# Binder variants against a DUF3221 domain-containing protein from Eubacteriales

Target, the DUF3221 domain-containing protein: MKCCSYKKGIIVEINKDISDEFIFITIAEDVNNIYTFVRLVYSNATIILDCEYNEISVEQLDLGDTVFVYHSNIMTMSIPPQTQAYIIEVK

Starting minibinder: GKRRKRFIKRLKRIKKKYEKYLPKLFNKLDKLILKTDDEEDFGTYVRFLLFAAKFIKLHGENFQEWLNSGDFNAEFLNQVIDYVDEVSQ

Predicted starting complex, target first:
């Protein structure tokens, strides 16, 4: 698929303390394997959808939520890799 | 089902409101959404339609300028346009 990277994961961290502009949301494919983690950058331009495709606020995300994410192909070389989120859908 | 049909009506209203800004994209997405029986493809097309609609709403008359601005969300929307063009051929 050419347009973006697509990932499923479980929210393991929501960090609002690093930035006034951005929220950092860490998701895991396997919560026991840190190498499956990705740190998503949320901004006010990021769309968050519920399972009925209604837009919801970032405040409605919780630890343990299963999400599908469309994110940038540009990722940092860190552990976990950090990338920009375009669309987050809560299942 | 009943939920899907109600949602398709919602998408048609969104399309009607915003399609003048990206008529090819919205027409192609509408056809893909109605034609597909794959739930993951359906979700992908819906998410892309809603993404386009959001940024048209945010930028209004400045939408075309923003789409060509090099903003990273604009770059993603251009990639969505290209993807939809390819899958619609």
């Amino acid at each position: 698929m050419k347009c973006c990277s697509y990932k499923k994961g479980i929210i393991v961290e929501i960090n609002k303390d690093i930035s006034d502009e951005f929220i950092f949301i860490t998701i895991a494919e396997d919560v026991n394997n840190i190498y499956t983690f990705v740190r998503l950058v949320y901004s006010n331009a990021t769309i968050i959808l519920d399972c009925e495709y209604n837009e919801i606020s970032v405040e409605q995300l919780d630890l343990g939520d299963t999400v599908f994410v469309y994110h940038s192909n540009i990722m940092t070389m860190s552990i976990p890799p950090q990338t920009q989120a375009y669309i987050i859908e809560v299942k | 089902g009943k939920r899907r049909k109600r949602f398709i009506k919602r998408l048609k209203r969104i399309k009607k409101k915003y399609e003048k800004y990206l008529p090819k994209l919205f027409n192609k997405l509408d056809k893909l959404i109605l034609k597909t029986d794959d739930e993951e493809d359906f979700g992908t097309y819906v998410r892309f339609l809603l993404f386009a609609a959001k940024f048209i709403k945010l930028h209004g008359e400045n939408f075309q300028e923003w789409l060509n601005s090099g903003d990273f969300n604009a770059e993603f929307l251009n990639q969505v346009i290209d993807y939809v063009d390819e899958v619609s051929q």

All structures and binding outcomes here were predicted by computer, and none was measured.

## 1. F76→L

Predicted binding was greatly reduced. The binder's F76, in helix 5, had rested against target C4 and Y86. With leucine the model found no reliable binding arrangement, suggesting that the starting design depended on the broad ring.

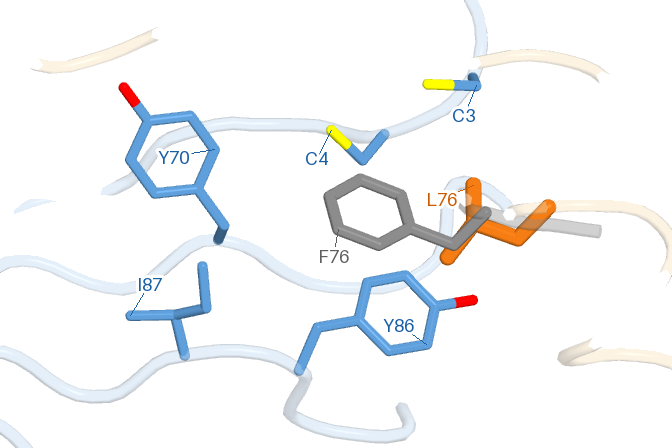
F76→L beside target C4 and Y86, with the old side chain gray, the new one orange and target residues blue. Throughout, dashed lines are the polar contacts of just the one model drawn; the text counts only contacts that most of the models share.

## 2. F51→Y

Predicted affinity fell sharply. In binder helix 3, F51 had touched target I47, Y86 and I87. Tyrosine kept the last two but lost I47, and the binder's F55 left target A45. The added hydroxyl may have been hard to accommodate in this setting.

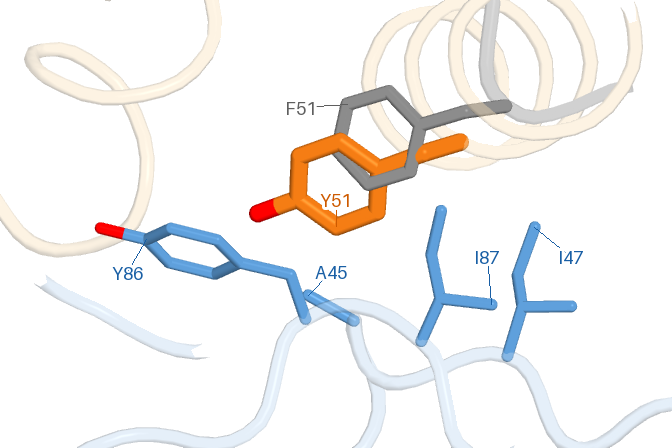
F51→Y with target A45, I47, Y86 and I87.

## 3. F51→S

This variant came out far behind in the prediction. It could not be placed on the target with confidence. Serine was probably too small and polar to cover the target's I47, Y86 and I87 as the ring had done.

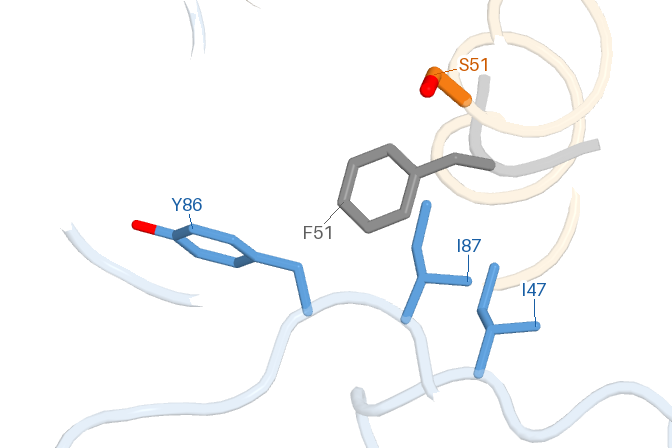
F51→S, overlaid on the earlier design's pose, with target I47, Y86 and I87.

## 4. F7→I

Predicted binding was improved, making this the best design so far. Both side chains, in binder helix 1, lay against target Y53. Elsewhere, binder K54 gained contact with target A45, and binder F76 with target Y70. The compact, branched isoleucine may have let the whole binder settle more closely.

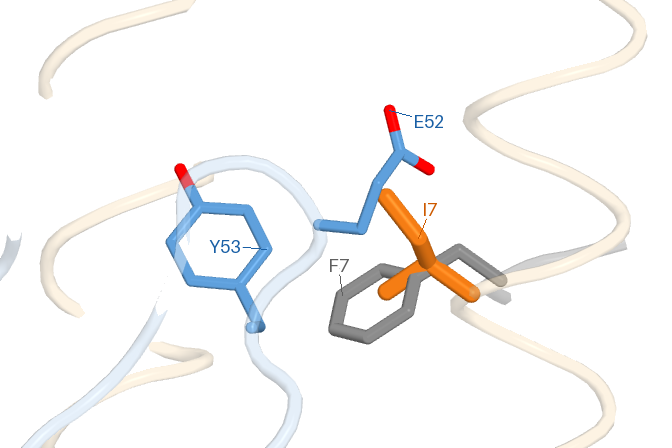
F7→I beside target E52 and Y53.

## 5. R10→W

The replacement was computed to be strongly unfavorable. From helix 1, the binder's R10 had hydrogen-bonded to target N54 and to the backbone of E52 and Y53. Tryptophan merely leaned on Y53, and binder K54 lost target A45. This target loop seemed better served by arginine's several hydrogen-bond donors than by a large ring.

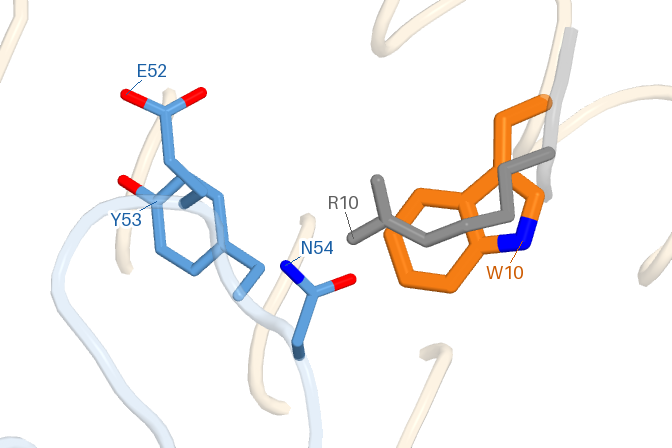
R10→W with target E52, Y53 and N54.

## 6. I7→M

Predicted affinity fell. Methionine still reached target Y53, but the binder's R3, K54 and F76 lost their packing against target E52, A45 and Y70, respectively. A flexible, unbranched chain may have positioned the helix less well than isoleucine.

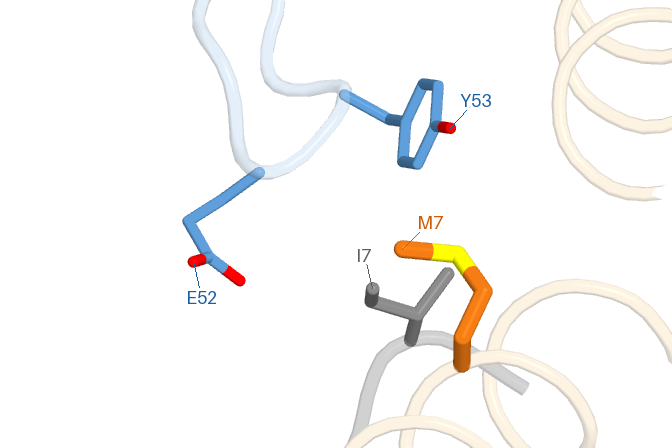
I7→M beside target E52 and Y53.

## 7. L50→Y

This replacement was predicted to be very harmful. The binder's L50, in helix 3, had sat against target L49 and Y53. Tyrosine kept both and added a hydrogen bond to the Y53 backbone, while binder F51 gained target I47 and binder Q79 lost target C3. These contacts did not explain so large a drop, though crowding was a possibility.

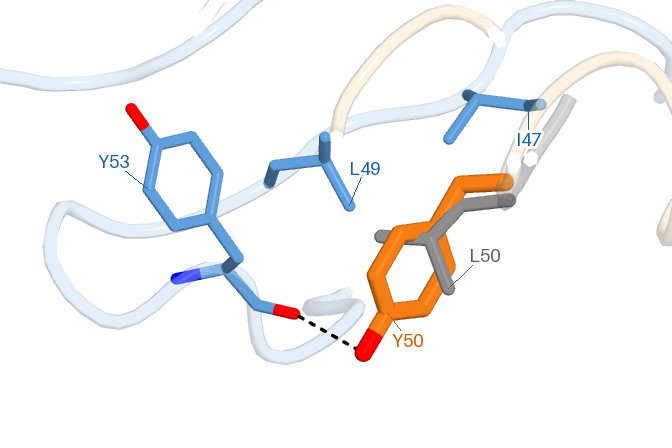
L50→Y with target I47, L49 and Y53.

## 8. L58→K + F76→V + Y83→F

Predicted binding was essentially unchanged, and the replacements were not kept. Valine at binder position 76 retained target Y86 but gave up C4 and Y70. K58 formed a hydrogen bond to target N44 where leucine had had no steady partner, and F83 stayed on target M1. New contacts, including a bond from binder N73 to target Q84, may have offset the missing ring, but the effects could not be separated.

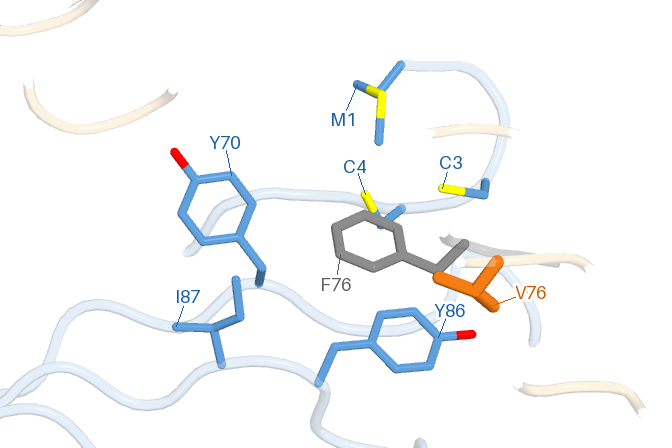
F76→V with target C4, Y70 and Y86.

## 9. R10→E + F76→G + Q79→V

Predicted affinity dropped steeply. Glutamate lost all of R10's hydrogen bonds to the target loop and brought a negative charge toward target E52. Glycine only grazed target Y86, while V79 preserved the contact with target C3. Either of the first two losses could plausibly have been costly, but neither was tested alone.

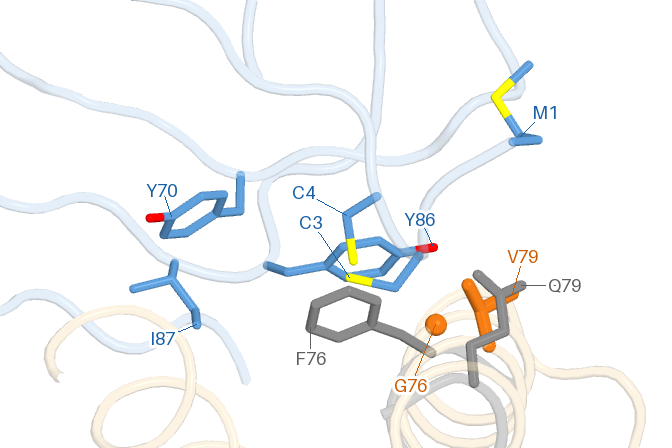
F76→G + Q79→V with target C3, C4, Y70 and Y86.

## 10. I7→R

Arginine came out behind in the prediction. It kept contact with target Y53 and formed a salt bridge to E52. However, the binder's R6 lost its own bridge to E52, and its R3 lost packing there and a bond to the target's C51 backbone. The new charge apparently competed for a partner that was already engaged.

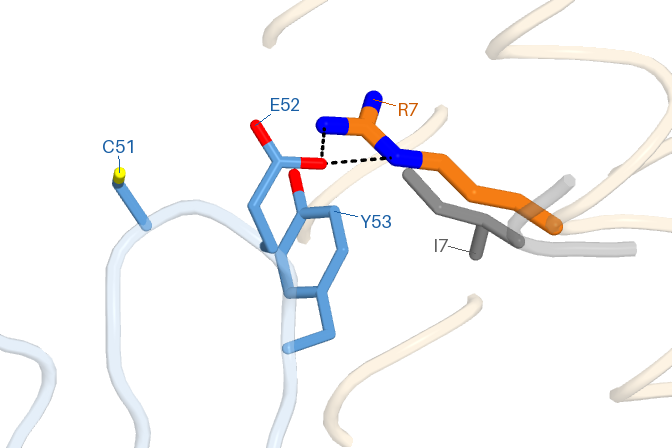
I7→R with target C51, E52 and Y53.

## 11. F72→S

Predicted affinity rose, and S72 joined I7 in the best design so far. In binder helix 5, phenylalanine had lain against target I74 and Q84; serine instead hydrogen-bonded to Q84 and Y86. Binder F51 and F76 picked up target I47 and I87, respectively, although binder K54 and Q79 left target A45 and C3. A small hydroxyl probably suited these polar groups and left room for the nearby rings to settle.

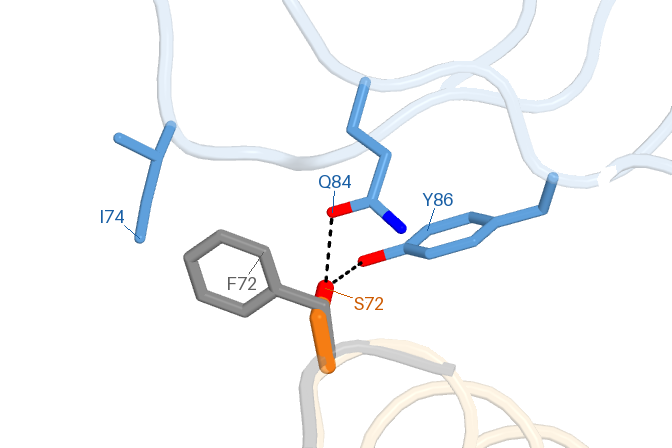
F72→S with target I74, Q84 and Y86.

## 12. F51→Y

This time the replacement was predicted to be harmless, though it was not carried forward. Tyrosine held all three of phenylalanine's target partners, I47, Y86 and I87, whereas in variant 2 it had lost I47. With I7 and S72 present, the binder may have sat in a way that accommodated the hydroxyl.

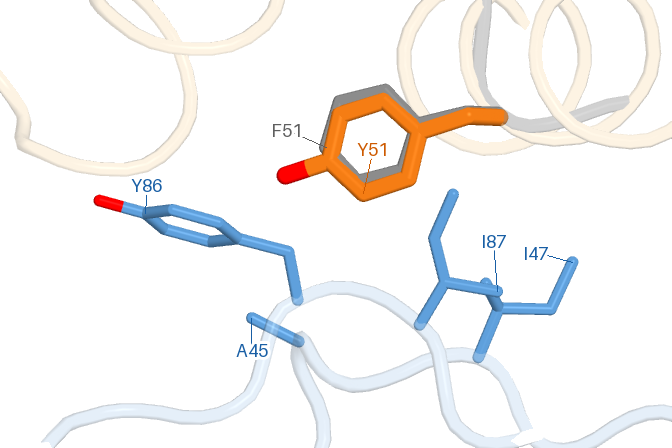
F51→Y beside target A45, I47, Y86 and I87.

## 13. R10→K + R47→I + F76→H

Predicted binding was severely reduced. The binder's R47, in helix 3, had spanned target L49, Y53, Y70 and E89, with a hydrogen bond to Y70 and a salt bridge to E89. Isoleucine offered only packing, against target Y6, Y70 and I87. K10 bonded to target N54 and the E52 backbone but lost the Y53 backbone. H76 hydrogen-bonded to target Y70 and Y86 but left C4 and I87. Losing both a charge pair and nonpolar coverage probably hurt, although no single replacement could be blamed.

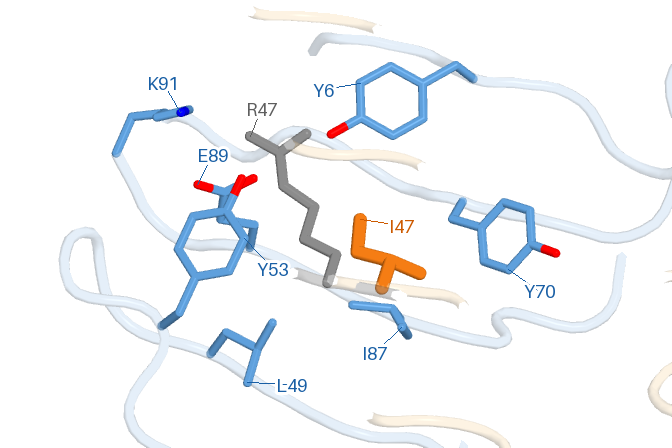
R47→I with target Y6, L49, Y53, Y70, I87 and E89.

## 14. I7→K + L50→F + V80→M

The combination was computed to be unfavorable. Like arginine before it, K7 bridged to target E52 while the binder's R3 and R6 lost contacts on that loop. F50 only brushed target I47 and Y53, giving up leucine's hold on L49, and position 80 remained marginal to the interface. Charge competition and a poorly fitting ring may both have contributed.

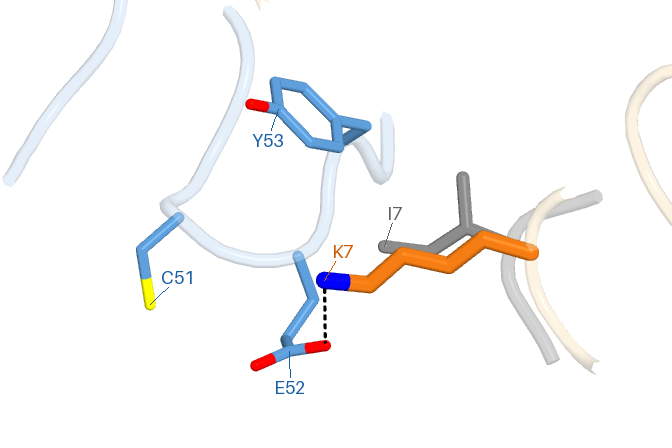
I7→K with target C51, E52 and Y53.

## 15. F76→L

Predicted affinity fell, less drastically than in variant 1. Leucine touched target C3, C4 and Y86 but missed Y70 and I87, which the ring had reached. The binder's R3 also lost its salt bridge to target E52. Phenylalanine again seemed the better shape for this broad patch.

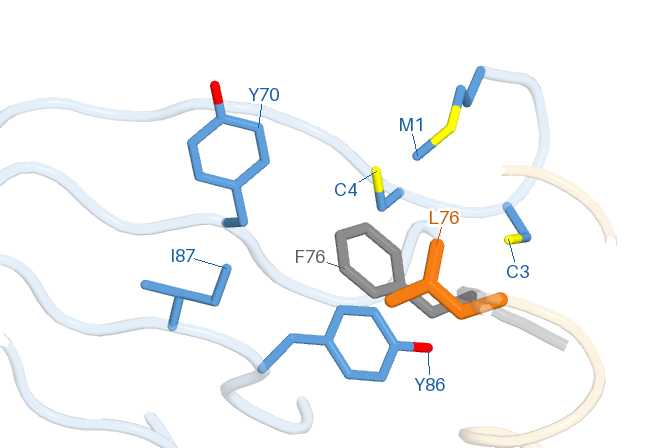
F76→L with target C3, C4, Y70, Y86 and I87.

## 16. G1→S + F51→Y + F55→Q

This variant came out ahead in the prediction and became the best design so far. In binder helix 3, Q55 exchanged phenylalanine's packing on target A45 for a hydrogen bond to its backbone. Y51 kept target I47, Y86 and I87, and position 1 had no lasting contact before or after. Binder R47 and F48 also reached target I87, and binder R10 regained target N54. Since tyrosine alone had been neutral, the glutamine bond was a plausible cause, but no variant isolated it.

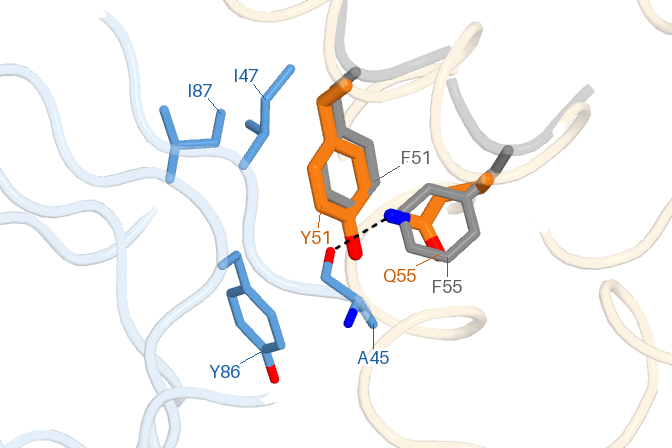
F51→Y + F55→Q with target A45, I47, Y86 and I87.

## 17. R3→K + L29→I + N73→D

Predicted binding was about unchanged, and the set was not adopted. K3 still touched target E52 but lacked arginine's salt bridge and its bond to the C51 backbone. D73 stayed against target Y86 and added a hydrogen bond to Q84, while position 29, in binder helix 2, had no steady target partner. The changes may have cancelled, or each may have mattered little.

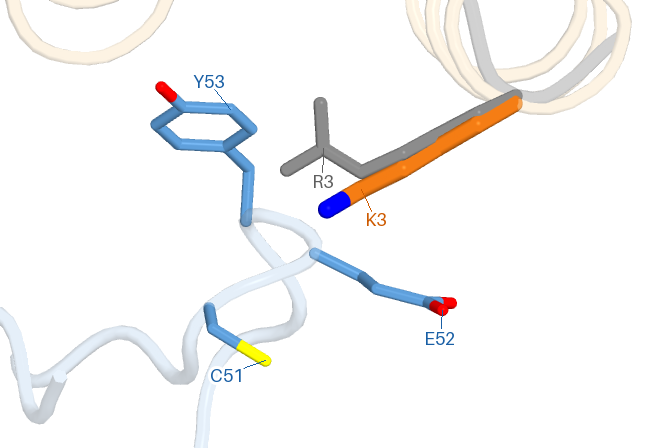
R3→K with target C51, E52 and Y53.

## 18. R3→G

Removing the side chain was predicted to be harmless but brought no gain, so R3 stayed. Glycine kept none of arginine's contacts with target C51 and E52. A salt bridge this near the binder's end may have been worth little, perhaps because water competed for the charges.

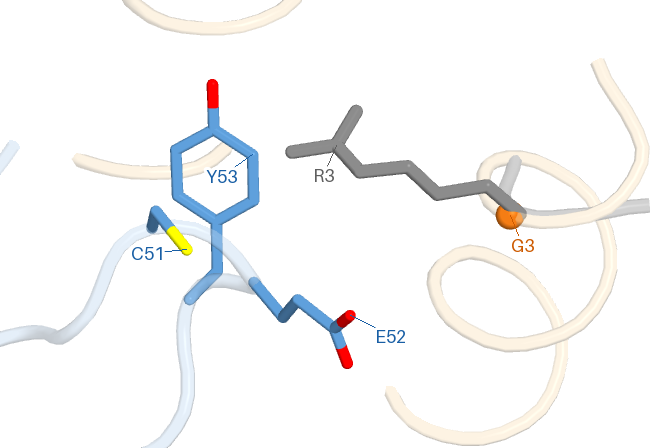
R3→G with target C51, E52 and Y53.

## The final design and what the target wants

Variant 16 was the overall best, with predicted binding far above that of the start. It carried G1→S + F7→I + F51→Y + F55→Q + F72→S.

Final sequence: SKRRKRIIKRLKRIKKKYEKYLPKLFNKLDKLILKTDDEEDFGTYVRFLLYAAKQIKLHGENFQEWLNSGDSNAEFLNQVIDYVDEVSQ

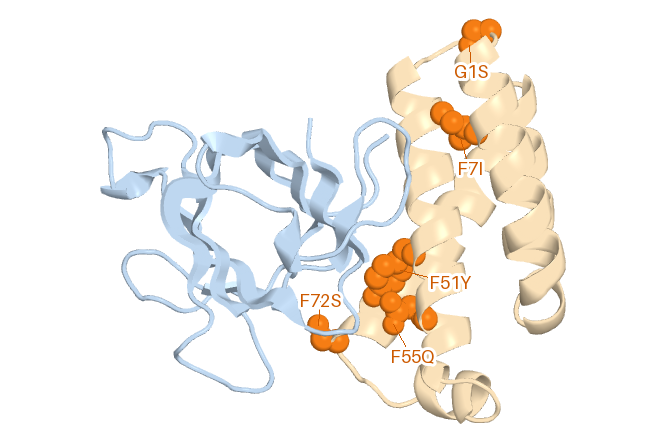
The final complex, with the target pale blue, the binder pale orange and side chains that differ from the start as orange spheres.

Along the target's E52–N54 loop, the predictions favored a compact, branched hydrophobe at binder position 7 and an arginine at 10 to bond with the backbone. R3 was dispensable. Across the target's strands, they favored leucine at 50 against L49, an aromatic ring at 51 over I47, Y86 and I87, and phenylalanine at 76 reaching Y70, Y86 and I87. Beside that core, a small polar serine at 72 suited target Q84 and Y86. Binder R47 paired with target E89 and binder Q55 bonded to the target's A45 backbone also belonged to the preferred design, although both were tested only in combinations.

The predictions argued against methionine or a positive charge at 7, tryptophan at 10, a bulky ring at 50 and serine at 51. Shrinking F76 was tolerated only once, alongside other replacements. Tyrosine at 51 was acceptable only after I7 and S72 were in place, so a replacement's predicted value depended on the binder around it.